Q: The target is a DUF7674 family protein from Bdellovibrio bacteriovorus: MSSGIDTLNLQVVIKRLLKTYPAFYGPIVKDAHDWIMEDGEILLVLLFGAMGSVIREKTIALELDGFEDVFQLMEEFAISGDDSLSAAVLTGFMESVFNYGKGYDPKFLACLLGPKSREFLVGWERMHGNSSSWLEVDEKG

The starting binder is this nanobody, numbered sequentially: EVQLVESGGGVVQPGGSLRLSCVASRIDYILGVVAWYRQTPGNQRDWLATILDDGTTGYADSVKGRFTVSRDNAKNTVYLQMNSLRPEDTALYYCRDVLRNYWGQGTLVTVSS

Folding the sequences together gives this model.
Amino acid sequence: MSSGIDTLNLQVVIKRLLKTYPAFYGPIVKDAHDWIMEDGEILLVLLFGAMGSVIREKTIALELDGFEDVFQLMEEFAISGDDSLSAAVLTGFMESVFNYGKGYDPKFLACLLGPKSREFLVGWERMHGNSSSWLEVDEKG
Amino acid sequence: EVQLVESGGGVVQPGGSLRLSCVASRIDYILGVVAWYRQTPGNQRDWLATILDDGTTGYADSVKGRFTVSRDNAKNTVYLQMNSLRPEDTALYYCRDVLRNYWGQGTLVTVSS
């Protein structure tokens, strides 16, 4: 999947993630074998999906400290990253975090989304025939 | 064609200390995000500690407070200081340059009860 990012650029991305949200040590480092294959292939969408799963677990537990910084960083990556990084954020992280149902409802986190991420999720909901009204932006008060 | 090389393993009594080192085989190779793992026979490698190139560290709960990872960038070396060792710390210890997926061969630590 992600063949467009070199190791040096990936190191910068990884360092920013770990400094922003230490719970990401699990998916990034502890479980590195899940996204760095034996032959060295990098499956960046899988990594970002796993980070989304961490956010899901924290959301269920109502442990929301640091979420604003995480979502701000993800928005930056979606806007300024190459196609591989942007896809990993949107189709990996955002799809994982906002895959609601079966007792999981992350929709209140919509207020943390930046414009690029919000636009993607609106399109994703529309593609699946769902209402995107929960993604409508209210003025932040 | 980079190999990582661990050293500093050995036999120590419970409560003792050891310092492990991790270097690259080539002098022009700069270690990136380095993590330490350990492995006992028949089990998966367990993550212990990680250090970024700027010195930021992270630890698994099982070793927090007893183990300290550090780096000397001038020597391109990463260290694992292991204090208050217990028999259950007996394992083969590996370092890894995580993003480049380079491993060492491991260094054996034996804590005899």

A: All structures and binding effects here are computed predictions, not laboratory measurements.

Q: The first round is p.Asp54Glu+p.Gly58Asn. The binder's Asp54, in CDR2, forms a salt bridge with target Lys19, while Gly58 grazes target Tyr25. Any binding penalty?

A: Yes, a large predicted penalty, with no reliable pose. Glutamate keeps the charge but may be too long for the bridge, though either replacement could be responsible.

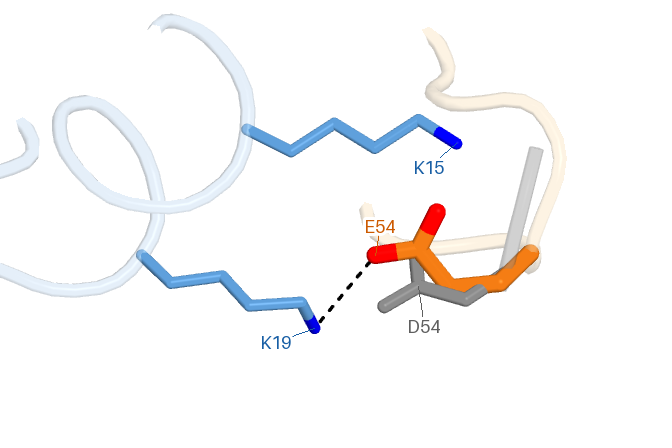
The p.Asp54Glu site, with the old side chain gray, the new one orange, and target Lys15 and Lys19 blue. Here and below, any dashes link polar atoms that lie close in one sampled model; a bond that most other predictions lack is treated as absent in the text.

Q: Next is p.Gly32Ser+p.Leu99Pro. Gly32 in CDR1 brushes target Gln11, and Leu99 in CDR3 rests against target Leu10, Gln11, Ile14 and Trp35. Would I regret ordering it?

A: No, predicted binding improves, and this becomes the baseline. Ser32 hydrogen-bonds to Gln11, Pro99 keeps leucine's partners except Trp35, and binder Val33 gains contact with target Lys15. The added hydroxyl, a stiffer loop, or both may help.

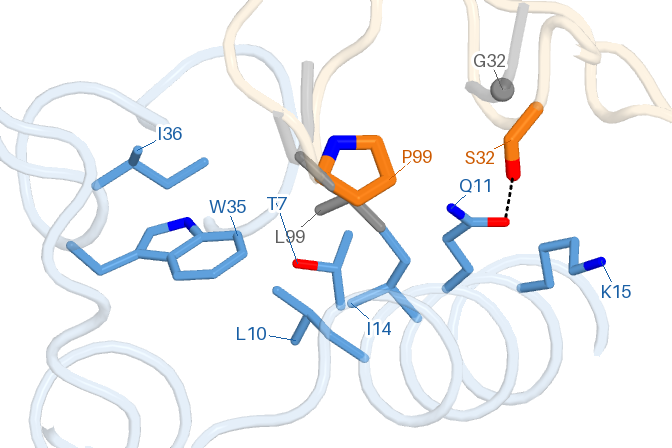
Replacements p.Gly32Ser+p.Leu99Pro near target Leu10, Gln11, Ile14 and Lys15.

Q: In CDR2, Thr50 and Gly58 meet target Tyr25, the glycine only faintly, and Asp54 pairs with target Lys19. Say whether p.Thr50Ser+p.Asp54Arg+p.Gly58Phe hurts or helps.

A: It hurts predicted binding badly, leaving no trustworthy pose. Arginine facing lysine suggests charge repulsion, but the three effects cannot be separated.

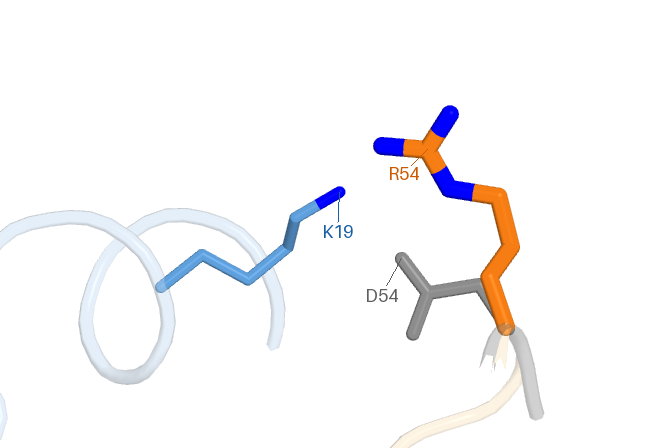
Replacement p.Asp54Arg beside target Lys19, overlaid on the earlier pose.

Q: Val98 in CDR3 only skims target Ile28, Val29, Ala32 and Ile36. Does p.Val98Phe leave binding unchanged?

A: No, predicted binding goes up, giving a new baseline. Phe98 packs against those residues plus target Ile14 and Trp35, and its backbone hydrogen-bonds to target Gln11. Binder Ser32 now hydrogen-bonds to target Lys15. The ring probably fills a hydrophobic hollow that valine leaves largely empty.

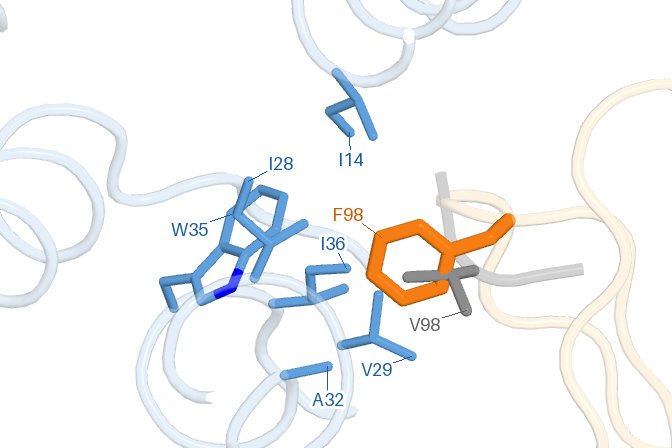
Replacement p.Val98Phe among target Ile14, Ile28, Val29, Ala32, Trp35 and Ile36.

Q: Take p.Gly58Asp+p.Phe98Leu, changing the glycine at the edge of target Tyr25 and the ring in that hydrophobic cluster. Would it outcompete the baseline?

A: No, it is predicted to lose by a wide margin. Leu98 keeps the backbone hydrogen bond but packs only against target Val29. Asp58 meets Tyr25, while binder Trp47 loses it. New contacts from binder Arg96, Pro99 and Asn101 evidently do not compensate. Underfilling the hollow is a likely cause, though Asp58 may contribute.

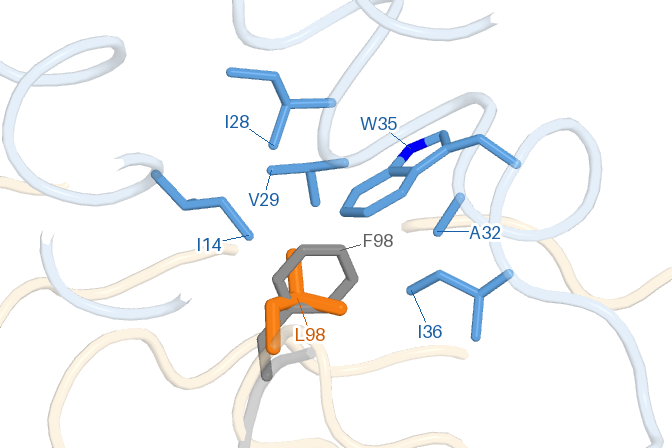
Replacement p.Phe98Leu among target Ile14, Ile28, Val29, Ala32, Trp35 and Ile36.

Q: Thr56 in CDR2 leans on target Lys19. Any binding penalty from p.Thr56Ser?

A: None predicted, and no bonus either, so the baseline stays. Serine hardly reaches Lys19, and binder Gln44 picks up target His33. Threonine's methyl group seems dispensable.

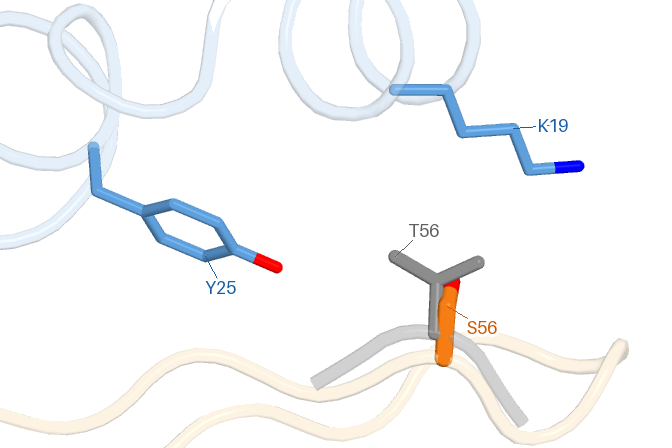
Replacement p.Thr56Ser near target Lys19 and Tyr25.

Q: Now p.Ser32Lys+p.Pro99Ser+p.Asn101Ser. Ser32 bonds to target Lys15, and Pro99 covers target Leu10, Gln11 and Ile14. Asn101, in CDR3, touches target Ile36 and hydrogen-bonds to the backbone of Met37 and Glu38. Would I regret this order?

A: Probably; predicted binding gets much worse, with no dependable pose. Lys32 could repel Lys15, Ser99 offers less nonpolar surface, and Ser101 may fall short of the target backbone. Any of these might matter.

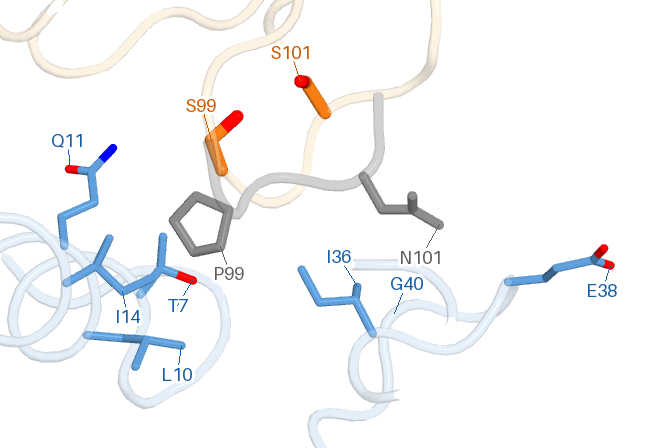
Replacements p.Pro99Ser+p.Asn101Ser near target Leu10, Ile14, Ile36 and Glu38, overlaid on the earlier pose.

Q: Say whether p.Asp54Tyr+p.Asn101Tyr hurts or helps. It alters the bridge to target Lys19 and the amide bonded to the target's Met37 and Glu38 backbone.

A: It hurts severely in the prediction, and no convincing pose emerges. Tyrosine removes the charge at 54 and adds bulk at both sites, so lost polar contacts or crowding could explain it.

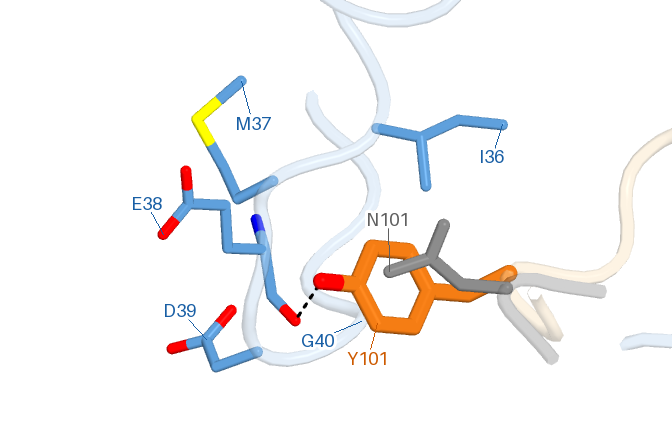
Replacement p.Asn101Tyr beside target Ile36 through Gly40.

Q: Asp53 in CDR2 forms a salt bridge with target Lys15, and Thr56 touches target Lys19. Does p.Asp53Gly+p.Thr56Arg leave binding unchanged?

A: No, predicted binding goes far down, without a credible pose. Removing an acid and adding a base both seem ill suited to these lysines, though neither is tested alone.

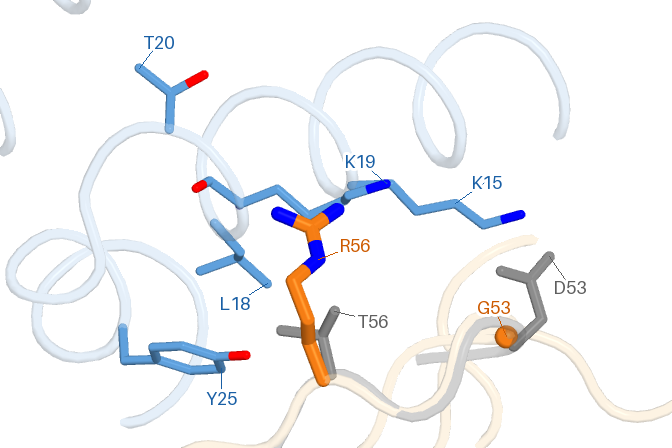
Replacements p.Asp53Gly+p.Thr56Arg near target Lys15, Leu18 and Lys19, overlaid on the earlier pose.

Q: What about p.Asp54Asn alone, where the aspartate packs and pairs with target Lys19? Would it outcompete the baseline?

A: No, it is expected to lose heavily, and its pose is unresolved. Asparagine has nearly the same shape but no charge, so the salt bridge probably matters. The earlier glutamate variant hints that length counts too, although it carries a second replacement.

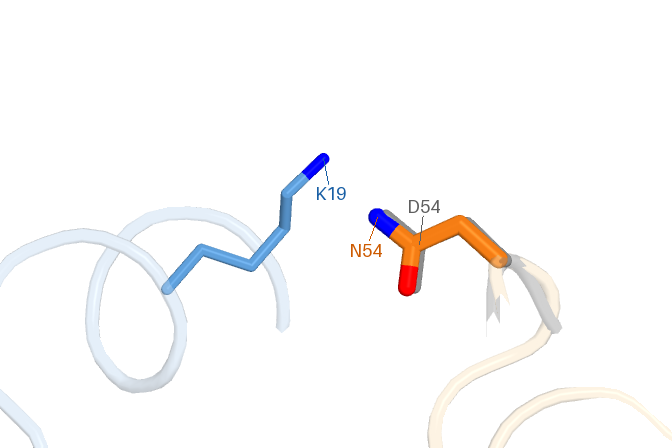
Replacement p.Asp54Asn beside target Lys19, overlaid on the earlier pose.

Q: Any binding penalty from p.Asp53Ser+p.Thr56Asn+p.Asn101Thr? The old residues meet target Lys15, Lys19 and the stretch from Ile36 to Glu38, respectively.

A: Yes, a steep predicted one, with no settled pose. As with glycine at 53, losing the bridge to Lys15 is a plausible cause, but the other replacements may share the blame.

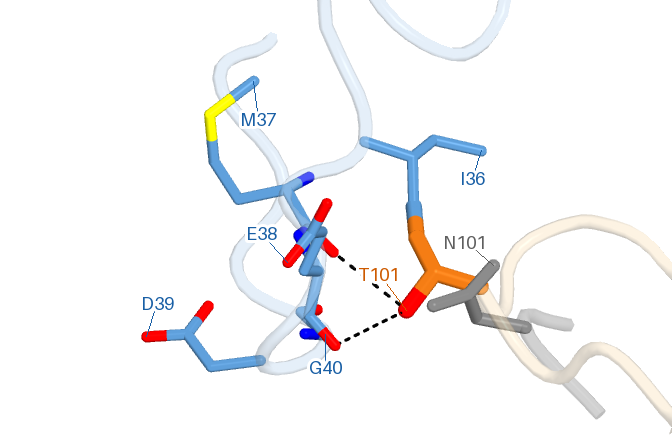
Replacement p.Asn101Thr beside target Ile36 through Gly40.

Q: Thr50 sits against target Tyr25. Is p.Thr50Leu something I'd regret ordering?

A: Probably; predicted binding is far weaker, and no pose is reliable. Leucine may be too bulky here, or threonine's hydroxyl and branching may matter. The earlier serine variant also loses, but alongside other replacements, so a snug fit for threonine remains an inference.

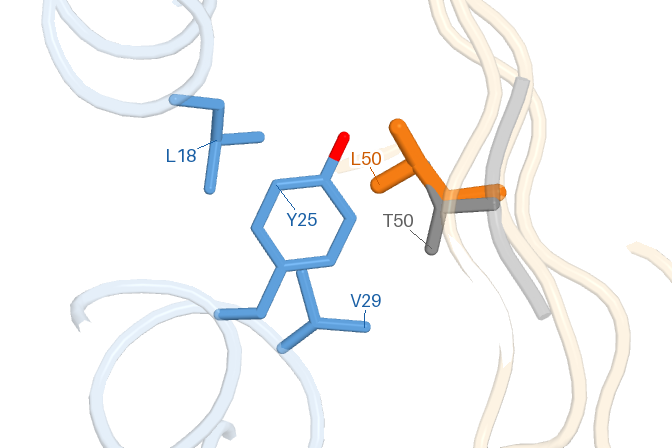
Replacement p.Thr50Leu near target Leu18, Tyr25 and Val29.

Q: Ala35 in CDR1 grazes target Val29, Thr56 touches target Lys19, and Arg100 in CDR3 lies against target Thr7. Say whether p.Ala35Gly+p.Thr56Ser+p.Arg100Gln hurts or helps.

A: It helps predicted binding and becomes the baseline. Gly35 makes no steady contact, while Ser56 and Gln100 only brush their partners. Binder Asp53 gains a salt bridge with Lys19 and Val33 meets target Gln11, although Tyr37 loses its hydrogen bond to the target's Val29 backbone. Ser56 alone is neutral, which points to the other replacements or the combination. Their own contacts don't explain the gain; the binder may settle differently.

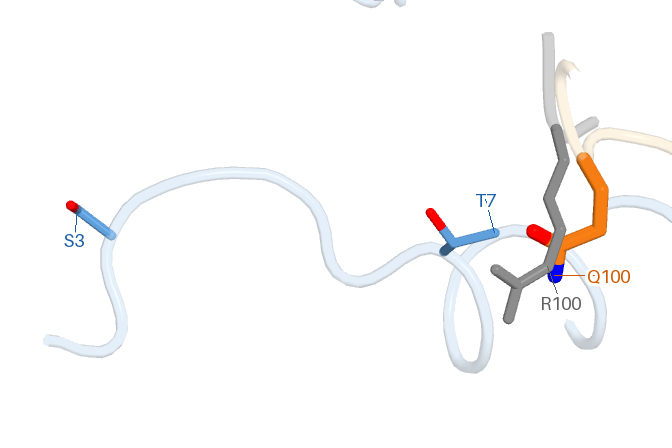
Replacement p.Arg100Gln near target Ser3 and Thr7.

Q: Val33 in CDR1 contacts target Gln11, and Leu52 in CDR2 contacts target Leu18 and Lys19. Does p.Val33Asp+p.Leu52Phe leave binding unchanged?

A: No, computed binding falls sharply, with no believable pose. Aspartate may bury a charge, or phenylalanine may crowd the target helix.

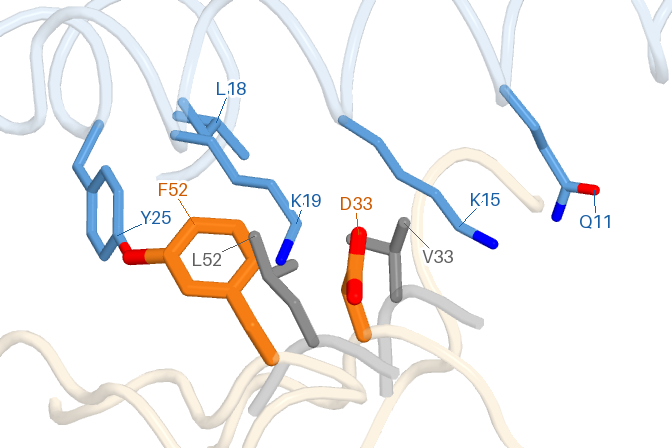
Replacements p.Val33Asp+p.Leu52Phe near target Gln11, Lys15, Leu18 and Lys19.

Q: With Val33 against target Gln11 and Ser56 just reaching target Lys19, would p.Val33Leu+p.Ser56Lys outcompete the baseline?

A: No, it is predicted to trail far behind, again lacking a dependable pose. Position 33 may need valine's compact, nonpolar shape, or Lys56 may repel Lys19. The pairing leaves this open.

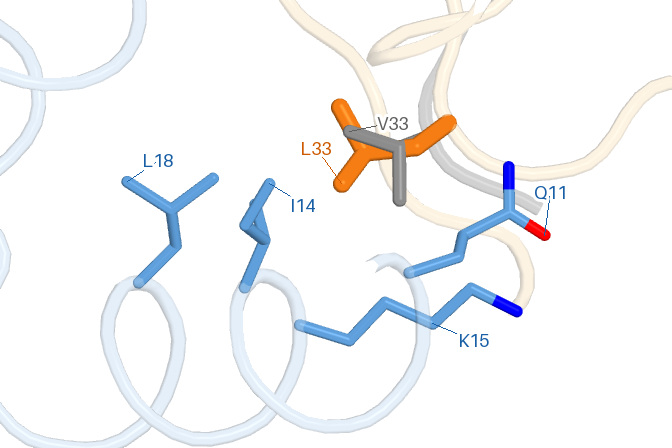
Replacement p.Val33Leu near target Gln11, Ile14, Lys15 and Leu18.

Q: Which design comes out best overall?

A: The one carrying p.Gly32Ser+p.Ala35Gly+p.Thr56Ser+p.Val98Phe+p.Leu99Pro+p.Arg100Gln. It is predicted to bind far better than the start, with moderate confidence in the interface. Its sequence is: EVQLVESGGGVVQPGGSLRLSCVASRIDYILSVVGWYRQTPGNQRDWLATILDDGSTGYADSVKGRFTVSRDNAKNTVYLQMNSLRPEDTALYYCRDFPQNYWGQGTLVTVSS

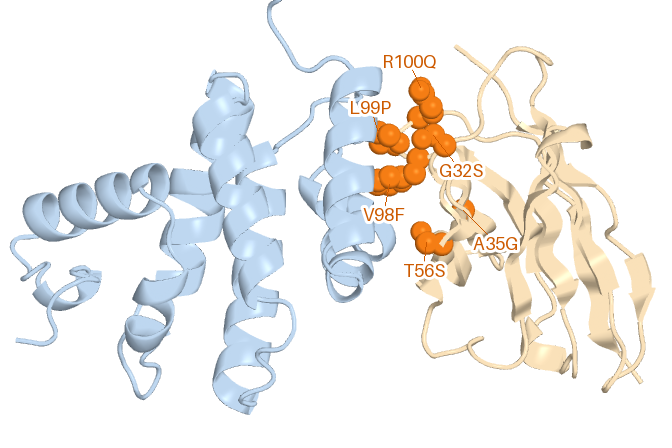
The final complex, with the target pale blue, the binder pale orange and side chains differing from the start as orange spheres.

Q: What does this target want from a binder?

A: The predictions favor a large hydrophobic ring at binder position 98, filling the space among target Ile14, Ile28, Val29, Ala32, Trp35 and Ile36, with Pro99 covering the neighboring helix. They also favor short acids at 53 and 54 facing target Lys15 and Lys19. Single replacements give the firmest support for Phe98, Asp54 and Thr50, which sits against target Tyr25.

Around these, binder Ser32 and Asp97 hydrogen-bond to target Lys15 and Gln11, respectively. Val33 and Leu52 supply modest nonpolar packing, and framework Trp47 covers target Tyr25, Val29 and Lys30. Position 56 accepts serine or threonine.

The predictions argue against neutralizing Asp54 or putting leucine at 50. More tentatively, since these come only in combinations, they disfavor positive charges near the target's lysines, shrinking Phe98, and replacing Val33, Leu52, Asp53, Gly58 or Asn101.